Designing a nanobody against UPF0235 protein ASD45_18415

The site on UPF0235 protein ASD45_18415, from Hyphomicrobiales, posed a problem of mixed chemistry. Its strands carried nonpolar side chains next to charges of both signs, flanked by the N-terminal segment and a loop. A binder had to cover the greasy surface while compensating any polar groups it took out of water.

Target sequence: MNPRPWLAVAGGVMLEVRLTPKGGRDAIDGVETLSDGRSVLKVRVRAAPREGEANEALCRLIAKSLSVALRDVALTGGATSRVKRLTISGDAPRLIAALEKLGASR

Starting nanobody: QVQLQESGGGLVQAGGSLRLSCTTSGFTDPDGLVSWFRQAPGEEREFVGAIIKIVDETYYADSVKGRFTISRDNAKNTFYLQMNSLKTEDTAVYYCAAHASPFTQMSQAKFMQYWGQGTQVTVSS

This is the structural model for those sequences.
Amino acid sequence: MNPRPWLAVAGGVMLEVRLTPKGGRDAIDGVETLSDGRSVLKVRVRAAPREGEANEALCRLIAKSLSVALRDVALTGGATSRVKRLTISGDAPRLIAALEKLGASR
Amino acid sequence: QVQLQESGGGLVQAGGSLRLSCTTSGFTDPDGLVSWFRQAPGEEREFVGAIIKIVDETYYADSVKGRFTISRDNAKNTFYLQMNSLKTEDTAVYYCAAHASPFTQMSQAKFMQYWGQGTQVTVSS
């Protein structure tokens, strides 16, 4: 069983992301299985590795990519970790469909 | 540190029922998962089922669907495996295992972070 890095929860979707700061550009690079077996959505941002800056850039990129307001994207775990937990408020079926498309990209 | 302890194993006749418990301590990740595996002699550990804590969502191997049910009691930090309509092929040592992330491959024993010692279940004909 190969899990997706997203899960429908009350009020939206929970998402696990591996964030790479100073990645040359802001991009979502699809789903990756880490060596410890976790599935993550790979995300690169141009922002520096300072936590506040990279985290803010992550939330903006996710909001844009899912066509939701920035206020609907919350960092709910991993503030000091490369692996971040996000909660996205919204219609879970529509959000998951969008995430499936993003996970298929390279 | 995280510790898991199984209990409730024993001898039961085919067609019977048994409930296993997995009591956890130190496992504070609200989003984590608990998986049940079993191992018959000479076999590899086989996935039985799992529960994701934050949504109480359960998953089962095809061989046990409809017969086994996973539940939990948050007040006791305990997860249960209710086994009904038991068959002789269910005879095994049963283990609970855990991972802090719900996004791990729950059916792959090699990725579990924490393990209990196991409890023997024997189903006689």
């Amino acid at each position: 069983m190969n899990p997706r890095p997203w899960l429908a929860v009350a009020g939206g979707v929970m998402l696990e992301v591996r964030l790479t700061p100073k990645g040359g550009r802001d991009a979502i690079d699809g789903v990756e299985t880490l060596s410890d077996g976790r599935s993550v959505l790979k995300v690169r941002v141009r922002a520096a590795p300072r936590e506040g800056e990279a985290n803010e850039a992550l939330c903006r990129l996710i909001a844009k990519s899912l066509s939701v307001a920035l206020r609907d994207v919350a960092l709910t775990g991993g503030a000091t970790s490369r692996v971040k937990r996000l909660t996205i408020s919204g219609d879970a079926p529509r959000l998951i469909a969008a995430l499936e498309k993003l996970g298929a990209s390279r | 540190q995280v510790q898991l302890q199984e209990s409730g194993g024993g001898l039961v006749q085919a067609g019977g029922s048994l409930r296993l418990s997995c009591t956890t301590s130190g496992f504070t990740d609200p989003d984590g998962l608990v998986s049940w595996f079993r191992q018959a002699p000479g076999e590899e550990r086989e996935f039985v089922g799992a529960i994701i804590k934050i949504v109480d969502e359960t998953y089962y191997a095809d061989s046990v669907k409809g017969r086994f049910t996973i539940s939990r009691d948050n007040a006791k930090n305990t997860f249960y495996l209710q086994m009904n309509s038991l068959k002789t092929e269910d005879t095994a040592v049963y283990y609970c295992a855990a991972h802090a992330s719900p996004f791990t491959q729950m059916s792959q024993a090699k990725f579990m972070q924490y393990w209990g010692q196991g409890t023997q279940v024997t189903v006689s004909s």

All structures and changes in binding were computed, not measured. Each variant was made from, and compared with, the best design so far, called the template. Residues are numbered sequentially along each chain, not by an antibody scheme.

1. F111→M, in the nanobody's CDR3, was predicted to be deleterious. The phenylalanine had rested against target D36 and G37, whereas the variant could not be placed reliably on the target. A flat ring probably covered the backbone around that glycine better than a flexible methionine could.

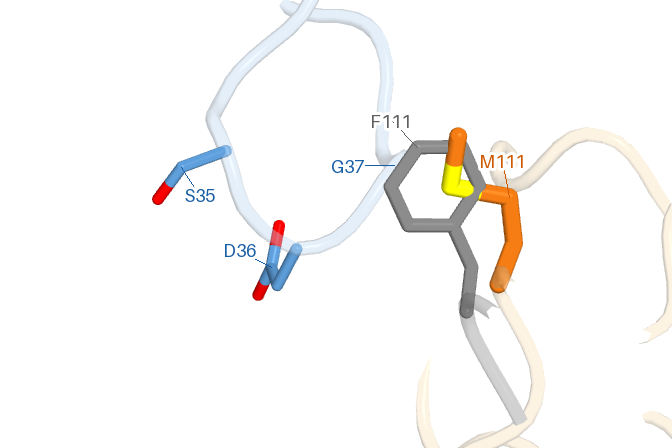
F111→M beside target S35, D36 and G37, with the old side chain gray, the new one orange and target residues blue. These views use one predicted model apiece and draw its polar contacts as dashes; the text goes by what most predictions agree on, which may be fewer bonds.

2. D31→W in CDR1 and F103→S in CDR3 together made the modelled interaction far weaker. Binder D31 had touched target M14 and formed a salt bridge with target R85. Binder F103 had lain against target P5, W6, L7, M14 and E16, its backbone hydrogen-bonded to that of target S39. No dependable complex emerged, and losing either the charge or the ring could have been responsible.

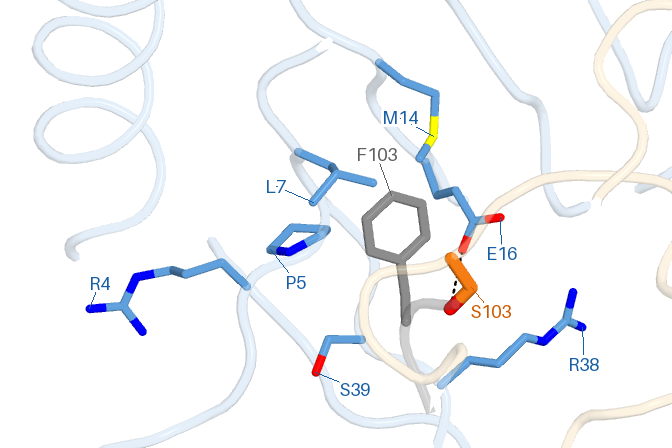
F103→S among target P5, L7, M14, E16 and S39.

3. Q105→Y in CDR3 was predicted to be neutral. The glutamine's backbone hydrogen bond with target G37 gave way to a hydrogen bond to target N2 and packing against target N2, P3 and T33, while binder T104 picked up a bond to the target G37 backbone. Gains and losses apparently balanced, and the template stayed unchanged.

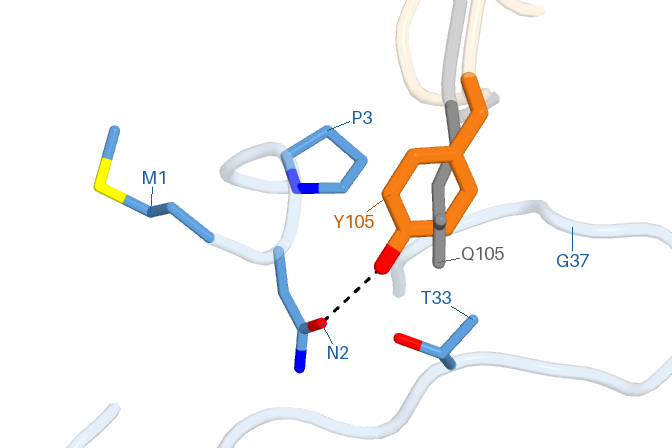
Q105→Y with target N2, P3, T33 and G37.

4. F103→R performed about as well as the template in silico and was not kept. Arginine preserved the packing on target P5, L7 and M14 and the backbone bond with target S39, and added a hydrogen bond to the backbone of target R4. Its aliphatic stem may have partly replaced the ring. New contacts from binder D29 and A100 to target R85, and from binder P102 to target M14, may also have compensated.

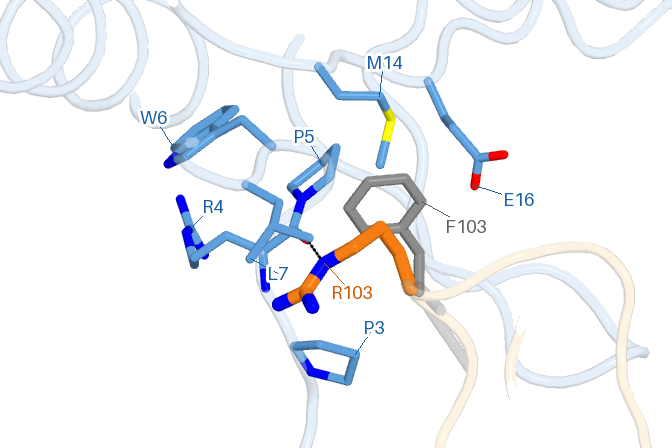
F103→R with target R4, P5, L7 and M14.

5. A100→D in CDR3 was computed to be favorable, and the variant became the template. Alanine had made no persistent contact, but the aspartate residue engaged target R85 through a backbone hydrogen bond. Binder D29 also gained a salt bridge to that arginine, and binder Q105 a hydrogen bond to target N2. The benefit may have come from loop positioning as well as from added negative charge.

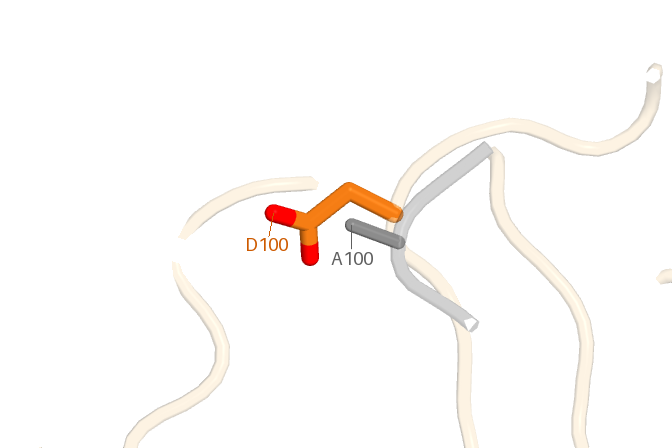
A100→D, with no target residue close enough to be drawn.

6. S101→N with Q105→R, both in CDR3, underperformed by a wide margin in silico. Asparagine kept the serine's hydrogen bond to target E16 and leaned on target R38. Arginine lost the bond to target N2 but lay against target P3, T33 and G37. Farther away, binder D29, D31 and I54 lost contacts with target R85, M14 and V9, respectively, suggesting that the larger side chains shifted the nanobody.

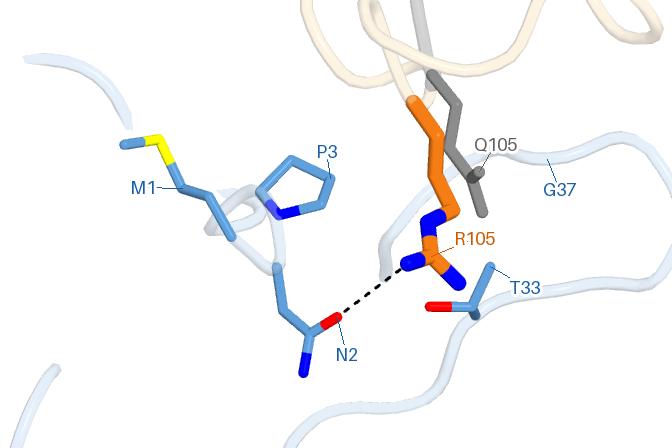
Q105→R near target N2, P3, T33 and G37.

7. F103→Y was predicted to be strongly deleterious. Adding only a hydroxyl to the ring seated on target P5, W6, L7, M14 and E16 left no credible binding mode. A rigid ring may have forced its polar tip into an unsuitable spot, something the flexible arginine could avoid.

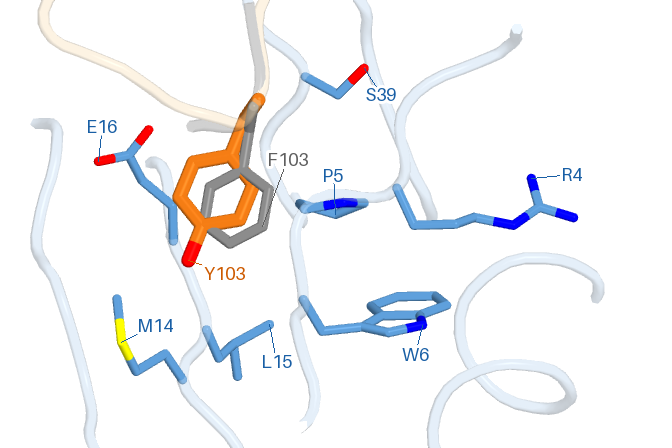
F103→Y among target P5, W6, M14 and E16.

8. With D31→K and F111→K, the modelled interaction became far weaker, and the geometry of the complex was uncertain. One lysine put a positive charge where aspartate had paired with target R85, and the other removed the ring covering target D36 and G37. Repulsion and lost packing were both plausible causes.

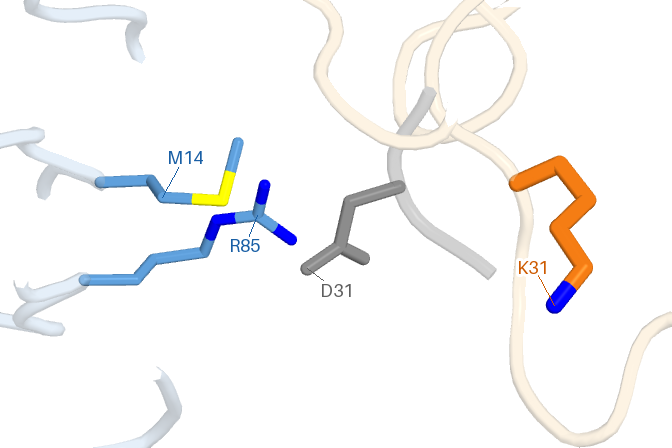
D31→K with target M14 and R85, the variant overlaid on the template's pose.

9. F103→R combined with T104→N in CDR3 was computed to be highly unfavorable. Threonine had only grazed target P3, D36, G37 and R38, yet the variant found no well-defined placement. Arginine alone had been neutral, which cast suspicion on the asparagine, but that earlier template lacked binder D100, so the cause remained open.

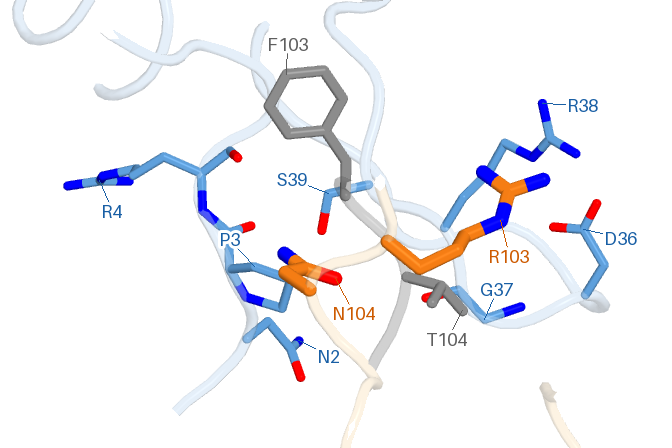
F103→R and T104→N overlaid on the template's pose, near target P3, G37, R38 and S39.

10. P30→D in CDR1 was predicted to be beneficial and was carried forward. Neither residue made lasting contact with the target, and the salt bridge from binder D29 to target R85 disappeared. The contacts did not explain the gain.

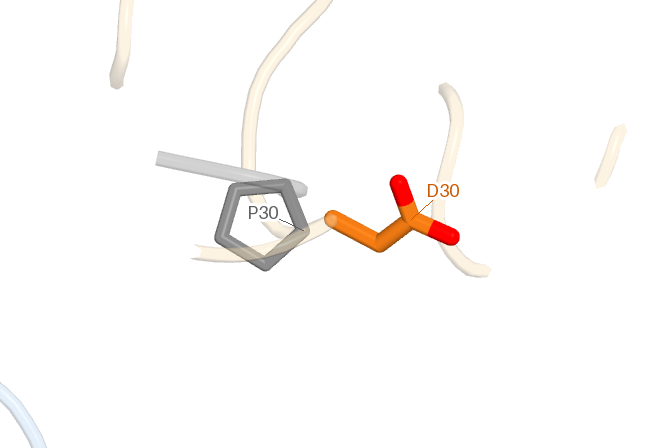
P30→D, with no target residue near enough to show.

11. H99→N and T104→I, both in CDR3, strengthened the modelled interaction and entered the template. Position 99 only brushed target R38 before and after, whereas isoleucine settled against target G37 and R38, which threonine had merely skimmed. Binder S101 gained packing on that arginine, although binder D100 lost a salt bridge to it and binder I54 lost contact with target M14. Better nonpolar packing was a plausible explanation, but neither mutation was tested alone.

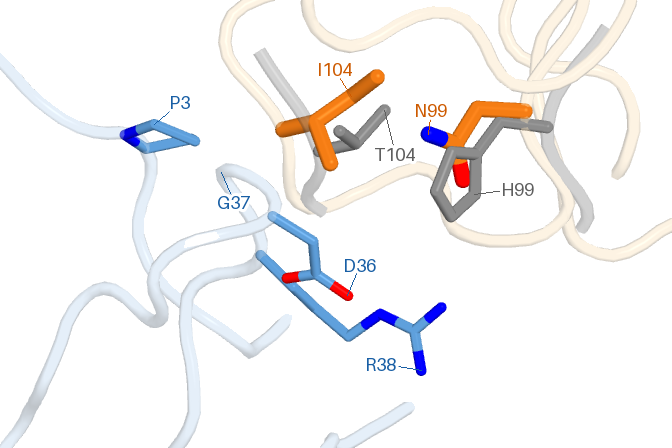
T104→I and H99→N with target P3, D36, G37 and R38.

12. D31→S plus S101→L greatly underperformed the template in silico, yielding no trustworthy pose. Serine could not supply the charge that had paired with target R85, and leucine had no hydroxyl to offer target E16. Either missing polar interaction might have accounted for the decline.

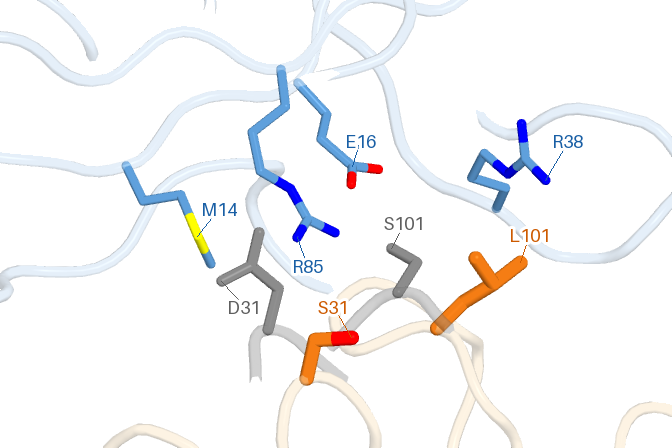
S101→L and D31→S with target M14, E16, R38 and R85.

13. F103→E and I104→H were jointly predicted to be very deleterious. Polar groups replaced both the ring on the target's L7 and M14 patch and the isoleucine on target G37 and R38, and no reliable complex resulted. Burying a carboxylate near target E16 would probably have been costly, though the histidine may also have contributed.

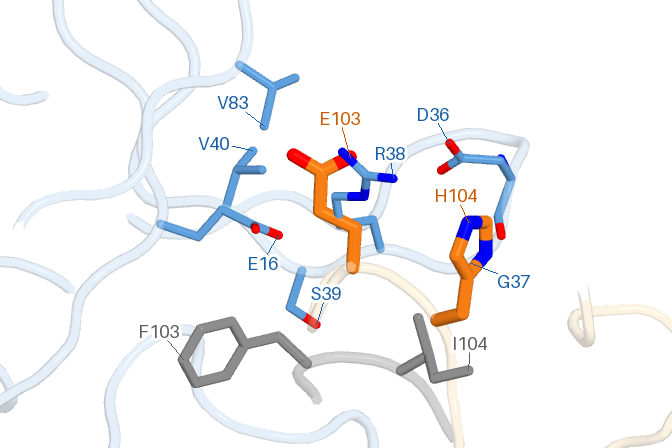
F103→E and I104→H superposed on the template's pose, with target E16, G37, R38 and S39.

14. D31→A with F103→E also made the modelled interaction far weaker. The pair removed the carboxylate facing target R85 and the ring covering the nonpolar patch, leaving the nanobody's position unresolved. The glutamate was shared with the previous variant, but again its effect was not isolated.

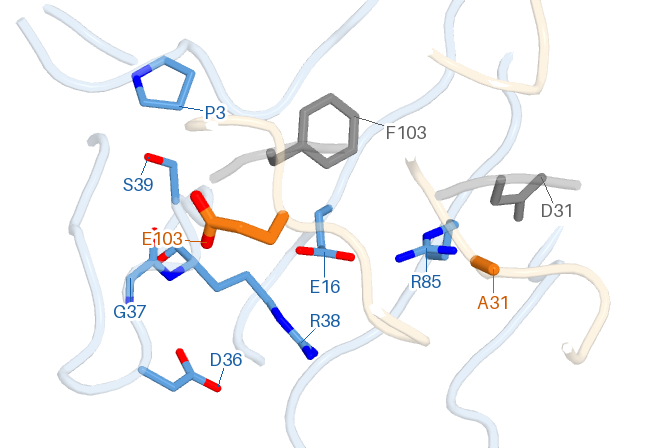
F103→E and D31→A laid onto the template's pose, with target E16, R38, S39 and R85.

15. F103→D by itself was computed to be strongly unfavorable. No convincing pose replaced the one in which phenylalanine had covered target P5, W6, L7 and M14. Aspartate offered neither a ring nor arginine's long stem, and its charge was probably unwelcome beside target E16.

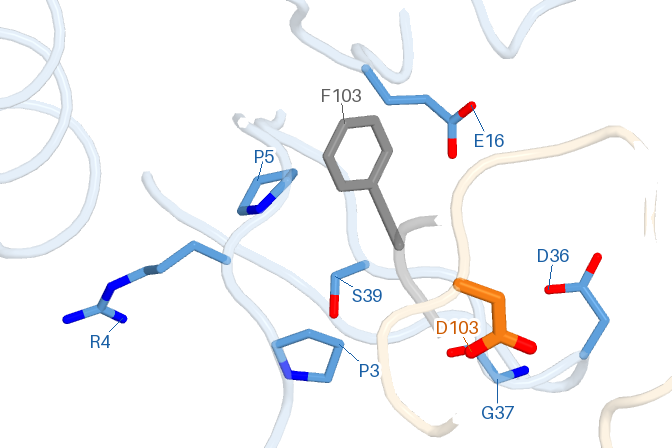
F103→D overlaid on the template's pose, with target P5, E16 and S39.

16. I104→W underperformed severely in silico. Tryptophan lay against target D36 and R38 instead of G37 and R38. Binder S101 lost its packing on that arginine, while binder P102 gained contact with target L7. Hydrophobicity alone was evidently insufficient, and the indole may have been too bulky for the isoleucine's place.

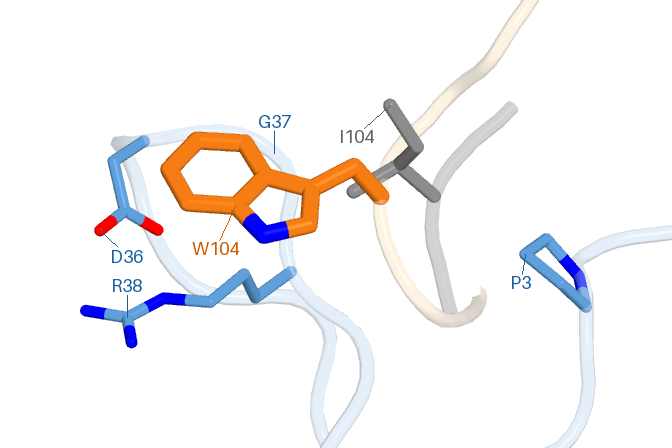
I104→W beside target P3, D36, G37 and R38.

17. S101→N and Q105→N weakened the modelled interaction. Position 101 retained its contacts with target E16 and R38, but the shorter amide at 105 lost the hydrogen bond to target N2. Binder F103 reached target R85, while binder D31 lost packing on target M14 and R85, and binder I54 on target V9. Similar losses in variant 6 hinted that asparagine at 101 displaced the other loops.

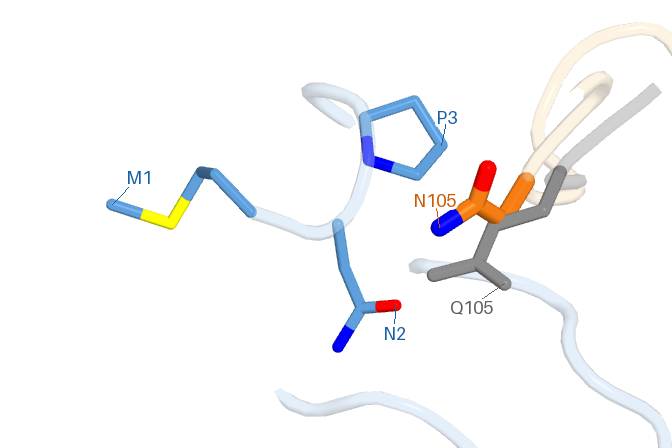
Q105→N next to target M1, N2 and P3.

18. P102→L in CDR3 was predicted to be highly deleterious. Leucine kept the proline's contact with target M14 and added target L7, and binder D29 regained its salt bridge to target R85. These contacts did not account for the loss; proline may have been holding the loop in shape.

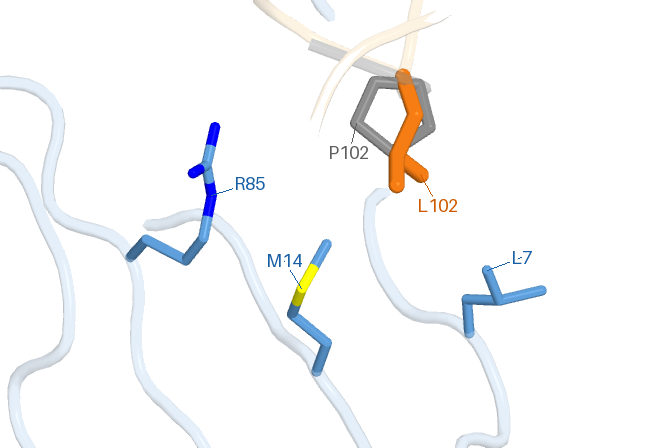
P102→L with target L7, M14 and R85.

19. D100→P was computed to be unfavorable. The backbone hydrogen bond to target R85 survived, so that bond alone could not explain the preference for aspartate. Its charge may have mattered, since both alanine and proline lacked it, or proline may have strained the loop.

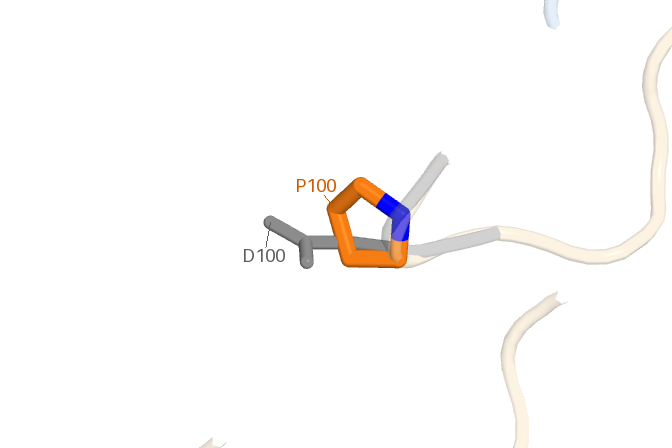
D100→P, with no target residue within drawing range.

The best design was variant 11, carrying P30→D, H99→N, A100→D and T104→I. It far outperformed the starting nanobody in silico, and its interface was predicted with confidence.

Final sequence: QVQLQESGGGLVQAGGSLRLSCTTSGFTDDDGLVSWFRQAPGEEREFVGAIIKIVDETYYADSVKGRFTISRDNAKNTFYLQMNSLKTEDTAVYYCAANDSPFIQMSQAKFMQYWGQGTQVTVSS

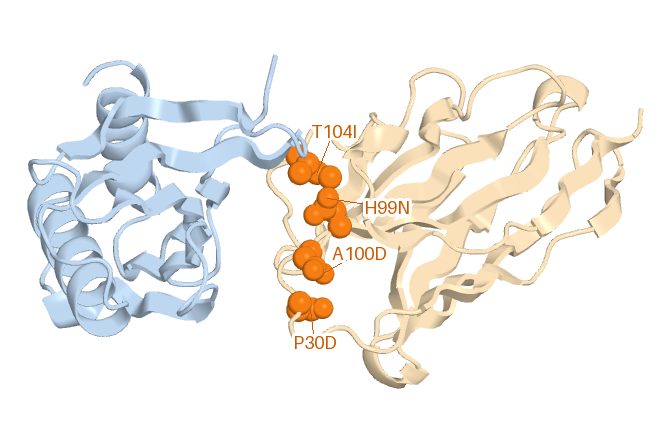
The final complex, with the target pale blue, the binder pale orange and side chains that differ from the start as orange spheres.

The predictions favored an interface carried mainly by CDR3. At its center, binder F103 covered the target's P5, W6, L7 and M14 patch and paired through its backbone with target S39. Around it, the preferred residues were a small hydrogen-bonding serine at 101 for target E16, proline at 102 against target M14, and a compact nonpolar isoleucine at 104 on target G37 and R38. Glutamine at 105 reached target N2, with tyrosine tolerated on the starting template, and phenylalanine at 111 covered target D36 and G37.

Outside CDR3, the models favored an acid at binder position 31 facing target R85, although it was never mutated alone, while nonpolar I54 and V55 of CDR2 together covered target L7 and V9. Aspartates at binder positions 30 and 100 helped for less clear reasons. The predictions argued against tyrosine or acidic residues at 103, tryptophan at 104, leucine at 102, methionine at 111 and proline at 100. Larger residues at 101 were also suspect, though only from paired mutations.